# Fitting a helical minibinder to a DUF5615 protein

The starting design is a 72-residue minibinder that lays two helices against a DUF5615 domain-containing protein from Terriglobia. Its structures and outcomes are all computed, so every verdict on binding is a prediction rather than a measurement.

Target sequence: MIRFLADANFNFSIVKGCRHREPAMDFLSANEAGLDGIPDPDVLAIASDENRILVTHGIKTMPQHFGDFLMTVRSCPGVFLVSQDEAIAVVVDELVLIWAASDAQEWENRIVKLPRL

Starting binder: QSEEEEEEEEEDEKEQLKPMDELVEKVEERIKNNGEDGERIESLLQFLFDLYTIFGGDPEEFEKKVEKILKQ

Co-folded model of the target and the binder:
Amino acid sequence: MIRFLADANFNFSIVKGCRHREPAMDFLSANEAGLDGIPDPDVLAIASDENRILVTHGIKTMPQHFGDFLMTVRSCPGVFLVSQDEAIAVVVDELVLIWAASDAQEWENRIVKLPRL
Amino acid sequence: QSEEEEEEEEEDEKEQLKPMDELVEKVEERIKNNGEDGERIESLLQFLFDLYTIFGGDPEEFEKKVEKILKQ
Repeated sequence: MIRFLADANFNFSIVKGCRHREPAMDFLSANEAGLDGIPDPDVLAIASDENRILVTHGIKTMPQHFGDFLMTVRSCPGVFLVSQDEAIAVVVDELVLIWAASDAQEWENRIVKLPRL
Repeated sequence: QSEEEEEEEEEDEKEQLKPMDELVEKVEERIKNNGEDGERIESLLQFLFDLYTIFGGDPEEFEKKVEKILKQ
């Protein structure tokens, strides 16, 4: 099953919406885990160590960090980029669909902007 | 209005690609240098494709870059 990590700045209403729709979904929030103030490359490494896809609003900055990470590791779970401006319900719908209809391996080493629809 | 600026034209997408030029070059150099196996090369090429998809790059230019990288 896919597991997610939301970075500390990620809209928590999206996390709550996903948990409401699918209580079985393992969606960790960096804020709840006490990972506030940790630099983005370190959050990415933590997500990778825990086999979680990182979900972030850092569209302009995370691609650099992810590319650097890929040059040093063999494999990582992937990154989903979400604009701050996306409607919460749209993002929740897509994350739930991905969780229910795909496997974690499909996203390995991928960086993807949501929504894709 | 930041939403209107984000919805503006191909120019905004190309502006976002400019910060990625150094990243793309770094990835290309890593692919060209010895020491990378085929699996890593495929992962890095997929990453380049993902970047082009995210930032609205031209698929033909991407295909030309890949051919140039692999052909040497």

The binder's first helix runs along a target helix, with L23 against target Q64, K26 paired with target D68, and V27 and R30 on target M71. From the second helix, F47 packs against target F66, G67, L70 and I111, while D50 and I54 meet the target's strands. Each step is compared with the baseline, the best design so far.

## The two contact helices

The first step combines L23Y, R40L and D50A. Binder L23 rests on target Q64, R40 hydrogen-bonds to the target backbone at L70 and V73, and D50 has a salt bridge to target R110 and a hydrogen bond to the I111 backbone. Predicted binding is weaker. Y23 adds a hydrogen bond to the target's Q64 backbone and L40 packs on its R74, but A50 loses both polar links, a plausible cost.

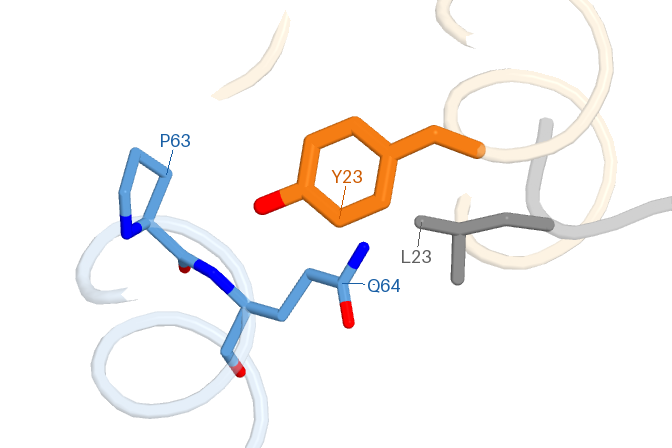
L23Y beside target P63 and Q64, with the old binder overlaid on the new pose, the old side chain gray, the new one orange and target residues blue. These views use one predicted model apiece and draw its polar contacts as dashes; the discussion ignores those that don't recur across predictions.

Next come E3Q, M20V and I54E. Binder E3 makes no steady contact, M20 grazes target P63, and I54 packs on target L81, I111 and K113. The set is predicted to be deleterious. Q3 and V20 stay clear of the target, while E54 touches target V112 and hydrogen-bonds to the K113 backbone. Those bonds may not repay the lost hydrophobic packing.

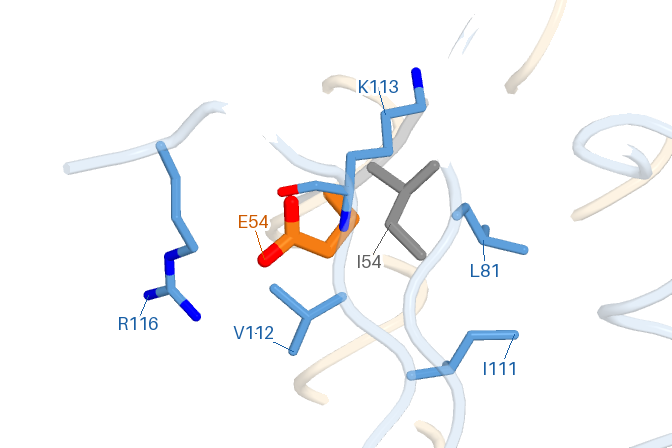
I54E among target L81, I111, V112 and K113.

P19F, R40F and L48I follow. Binder P19 only brushes target Q64, L48 has no steady partner, and R40 holds the target backbone close to the like charge of target R74. Predicted binding is stronger, and all three enter the baseline. F19 packs on target P63, F40 covers target M71 and R74, and binder L44 now reaches target L70. Added packing and relief of charge repulsion could both contribute.

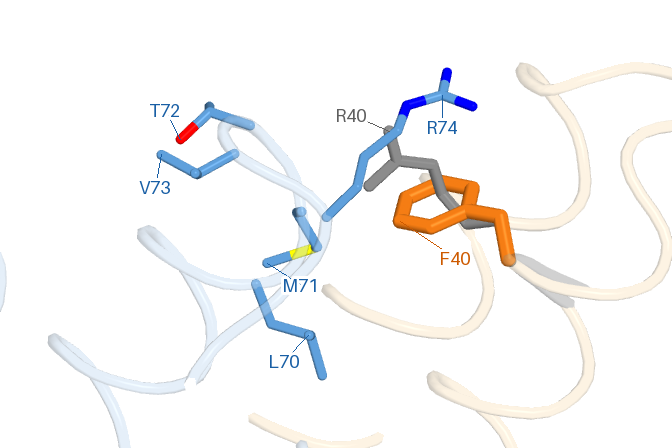
R40F near target L70, M71 and R74.

The next step makes L44N, F47E and L51G. Binder L44 touches target L70, F47 fills the patch around target F66 and I111, and L51 lightly meets target P63. Predicted binding is far weaker, and the binder has no reliable placement. Stripping three hydrophobic side chains from one face probably undermines it, and glycine may also loosen the helix.

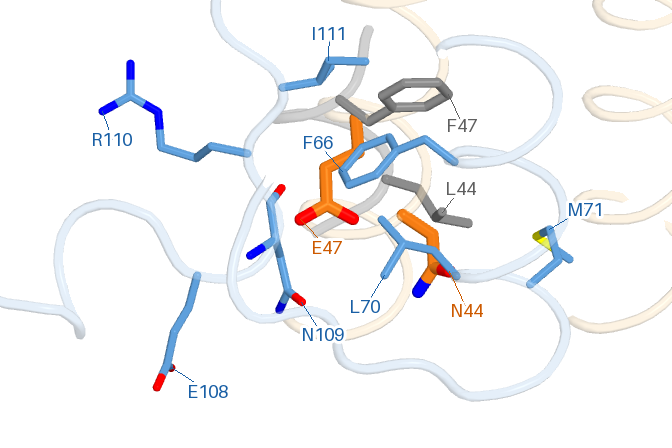
F47E and L44N with target F66, L70, M71 and I111.

## Around the connecting loop

I31V trims a binder residue with no steady target contact. The replacement is predicted to be deleterious. V31 makes no contact either, but binder L23 and V27 lose their hold on the target helix, while the second helix gains a little contact. The effect may be indirect, through the binder's own packing.

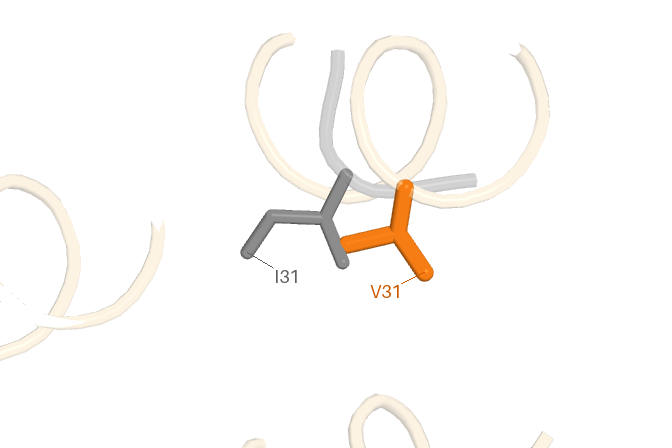
I31V, with the old binder overlaid on the new pose and no target residue near enough to draw.

D12E and E36L change two more binder residues without steady partners, in the first helix and the loop. The pair is predicted to be beneficial and is carried forward. L36 just grazes target R74, E12 touches nothing consistently, and binder F19 leaves target P63. These contacts do not explain the gain.

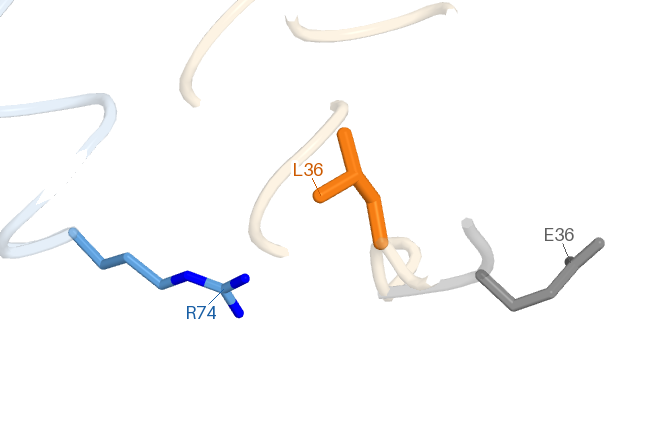
E36L beside target R74.

## The face over the target helix

V27Q, R30I and F47V arrive together. Binder V27 and R30 pack on target M71, R30 also hydrogen-bonds to its backbone, and F47 lies against target F66, G67, L70 and I111. This is predicted to be strongly deleterious, and no dependable pose emerges. Valine is probably too short to replace the ring, though the other replacements may share the blame.

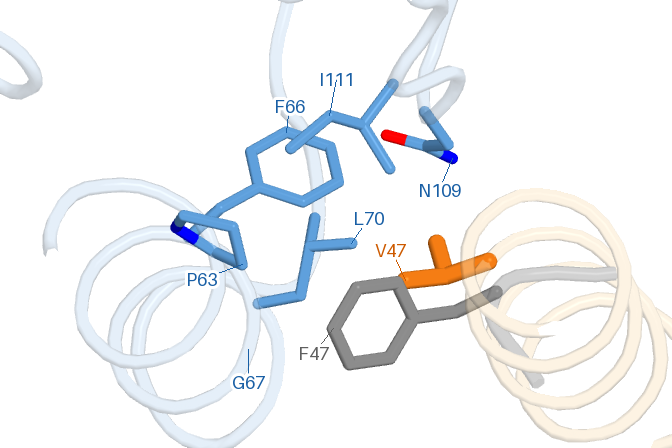
F47V with target F66, G67, L70 and I111.

The following step makes D37N, F40E and D50E. Binder D37 has no steady contact in this baseline, F40 covers target M71 and R74, and D50 binds target R110 and I111. The combination is predicted to be neutral and is not kept. E50 preserves the salt bridge and backbone hydrogen bond, suggesting that either acid can serve. E40 touches target V73, so a ring there appears dispensable in this combination.

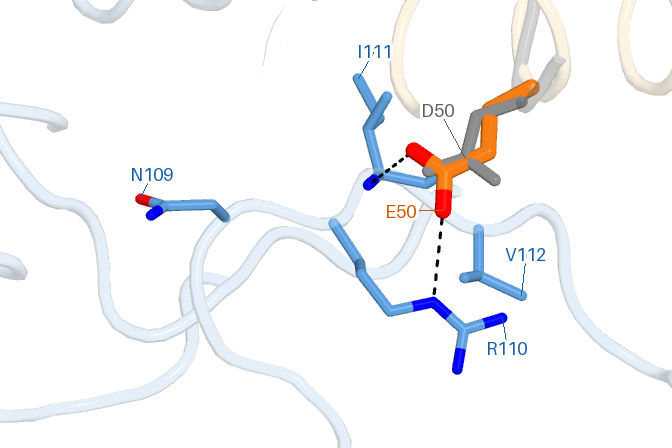
D50E beside target R110 and I111.

L23S and F40L shrink two binder side chains, the first resting on target P63 and Q64, the second on target M71 and R74. Predicted binding becomes much weaker. S23 loses steady contact, and L40 keeps only target R74. Since the previous step tolerates losing F40, suspicion leans toward position 23, although neither replacement is isolated.

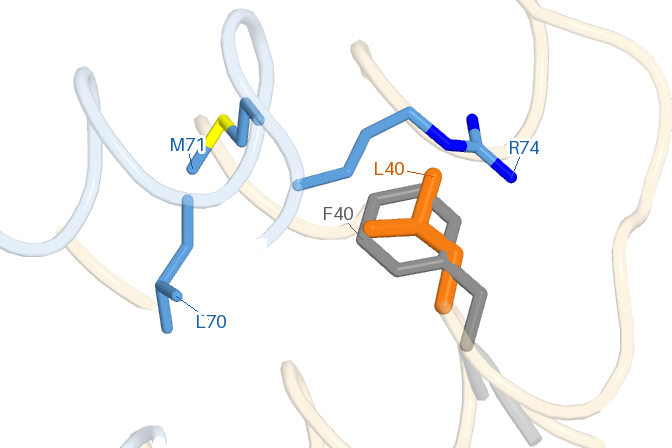
F40L near target L70, M71 and R74.

Then come K26W, F40D and L44I. Binder K26 pairs with target D68 and touches M71, F40 lies on target M71 and R74, and L44 meets target L70. The result is weaker predicted binding. W26 spreads over target Q64, G67 and D68, D40 pairs with target R74, and I44 shifts to target M71. Binder R30 takes over the D68 salt bridge but loses its backbone hydrogen bond. The new arrangement may simply fit less well.

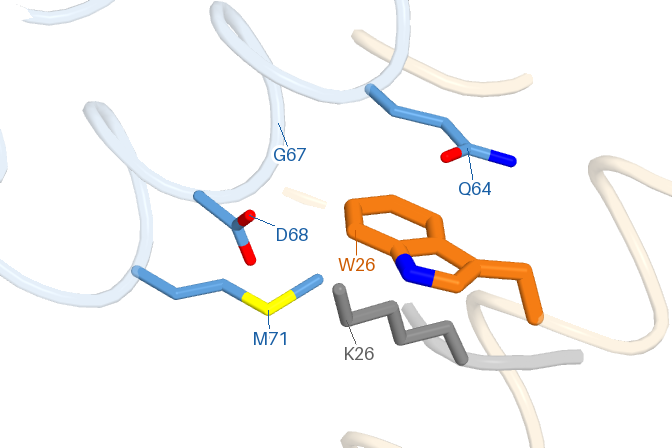
K26W against target Q64, G67, D68 and M71.

F47Y adds a hydroxyl to the binder ring that packs on target F66, G67, L70 and I111. It is predicted to be beneficial and joins the baseline. Y47 keeps all that packing and hydrogen-bonds to the backbone of target P63. Binder F19 also reaches target K60, and F40 reaches target L70. The likely advantage is a polar anchor added without giving up the ring.

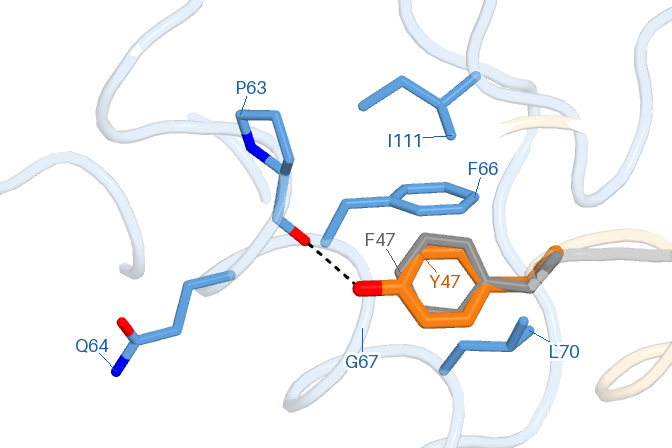
F47Y with target P63, F66, G67, L70 and I111.

## The first helix and the polar rim

L23T, K26R and V66I alter the binder's contact with target P63 and Q64, its lysine on target D68 and M71, and a third-helix residue with no steady contact. Together they are predicted to be deleterious. R26 keeps the salt bridge and I66 stays away from the target, but T23 loses its packing. Threonine probably lacks leucine's reach.

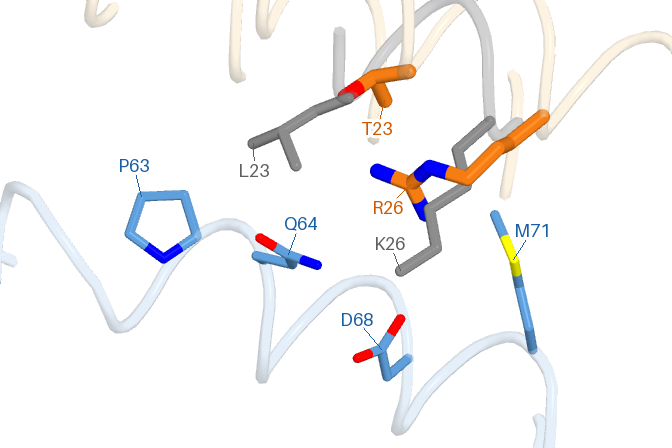
K26R and L23T near target P63, Q64, D68 and M71.

K26R is then tried alone, replacing the binder lysine that meets target D68 and M71. Predicted binding is about the same, and the baseline stands. R26 retains the salt bridge and trades target M71 for Q64. Either positive side chain seems adequate, which points to L23T or V66I for the previous loss.

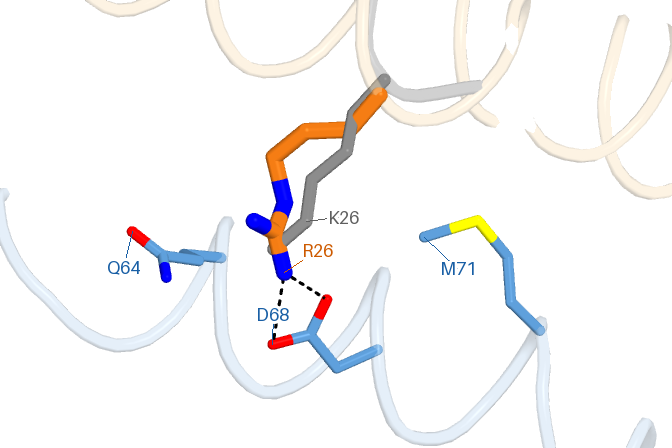
K26R with target Q64, D68 and M71.

S43D changes the binder serine that hydrogen-bonds to target N109. It is predicted to be neutral, so serine stays. D43 also bonds to that asparagine, suggesting that either small polar side chain suffices.

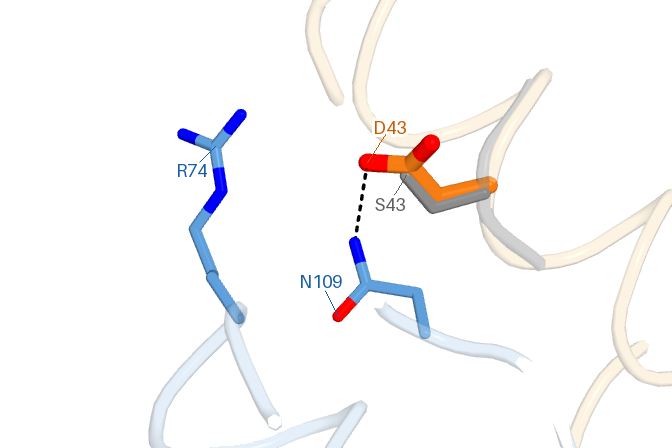
S43D near target R74 and N109.

## The aromatic patch and its surroundings

F40P and Y47M remove two binder rings, one covering target L70, M71 and R74, the other bonded to target P63 and packed beside F66. Predicted binding is far weaker. The pose shifts, P40 only skims target R74, and M47 packs on target L70 and M71 without the hydrogen bond. Methionine probably cannot hold the ring's place, and proline may disturb the helix.

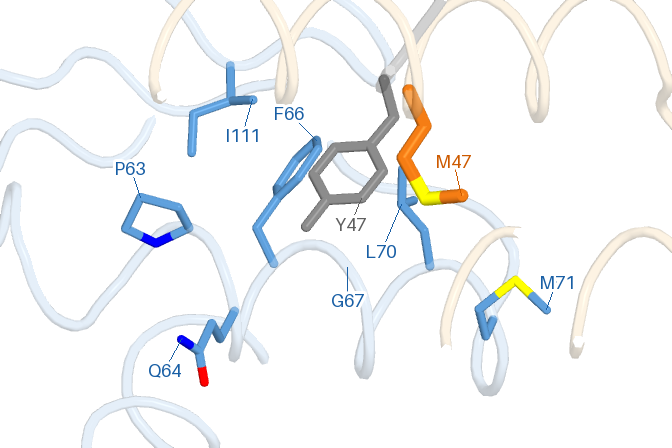
Y47M among target P63, F66, L70, M71 and I111.

K26R returns with R30A. Binder K26 pairs with target D68, while R30 packs on target M71 and bonds to its backbone near the positive R74. The pair is predicted to be neutral and is left behind. R26 keeps the salt bridge, and A30 still touches target M71, though binder V27 no longer does. Losing the hydrogen bond may be offset by reduced repulsion.

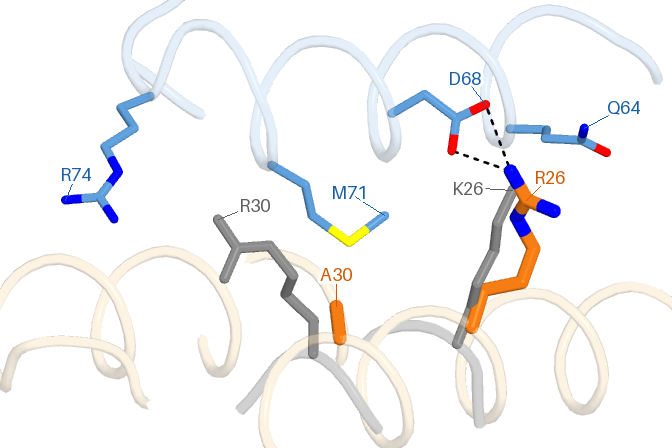
K26R and R30A with target Q64, D68, M71 and R74.

E11I replaces a first-helix binder residue with no steady target contact. Predicted binding is essentially unchanged, as is the baseline. I11 finds no partner either, which likely explains the indifference, although binder K26 slips off target M71.

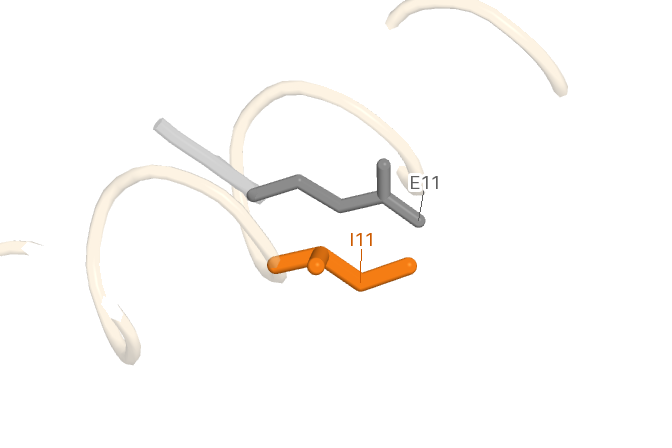
E11I, with no target residue near enough to draw.

K26Q, R30K and Y47R alter the binder's salt bridge to target D68, its hold on target M71, and the ring between target P63 and I111. The combination is predicted to be severely deleterious, with no trustworthy docking position. Since position 30 tolerates alanine, likelier causes are the charge introduced at the hydrophobic patch and the removal of the charge facing target D68.

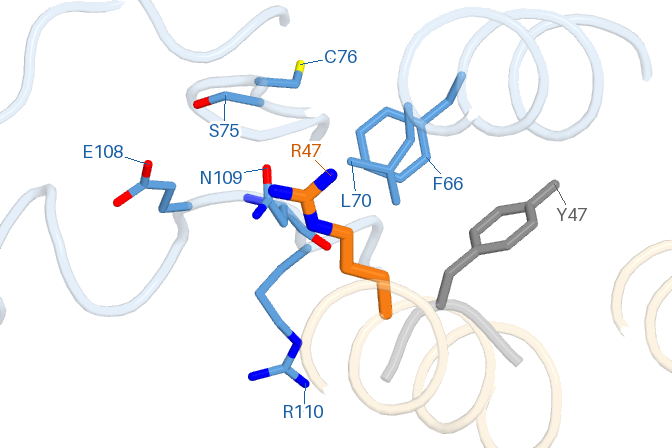
Y47R, with the variant overlaid on the earlier design's pose, near target F66, L70, N109 and R110.

## What this target wants

The best design carries D12E, P19F, E36L, R40F, F47Y and L48I. Its modelled interface is confident, and its predicted binding is far stronger than that of the start.

Final binder: QSEEEEEEEEEEEKEQLKFMDELVEKVEERIKNNGLDGEFIESLLQYIFDLYTIFGGDPEEFEKKVEKILKQ

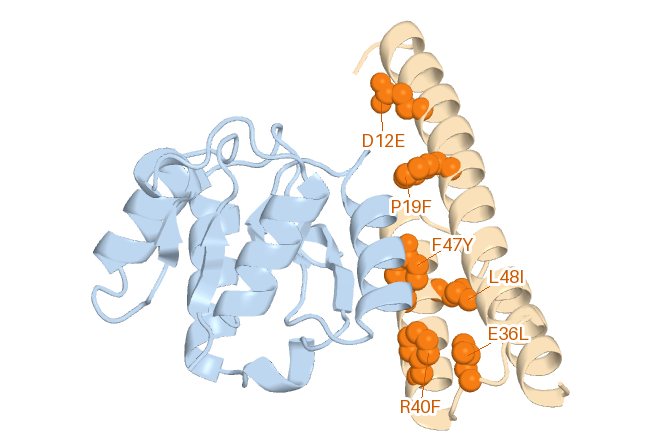
The final complex, with the target pale blue, the binder pale orange and side chains that differ from the start as orange spheres.

The predictions favor an aromatic ring at binder position 47, best of all a tyrosine that packs on target F66, G67, L70 and I111 while bonding to the P63 backbone. Every variant without a ring there fares far worse, though each carries other replacements too.

Around that center, the predictions favor leucine at binder position 23 against target P63 and Q64, and hydrophobic packing from positions 27, 44 and 54. Phenylalanine at 40 belongs to the best design but seems less essential. At the rim, they favor lysine or arginine at 26 for target D68, an acid at 50 for target R110, and serine or aspartate at 43 for target N109.

They argue against small polar residues at binder position 23, charges on the hydrophobic patches, and probably proline or glycine in the second helix. Even trimming I31, which has no steady target contact, weakens predicted binding, so residues behind the interface also deserve care.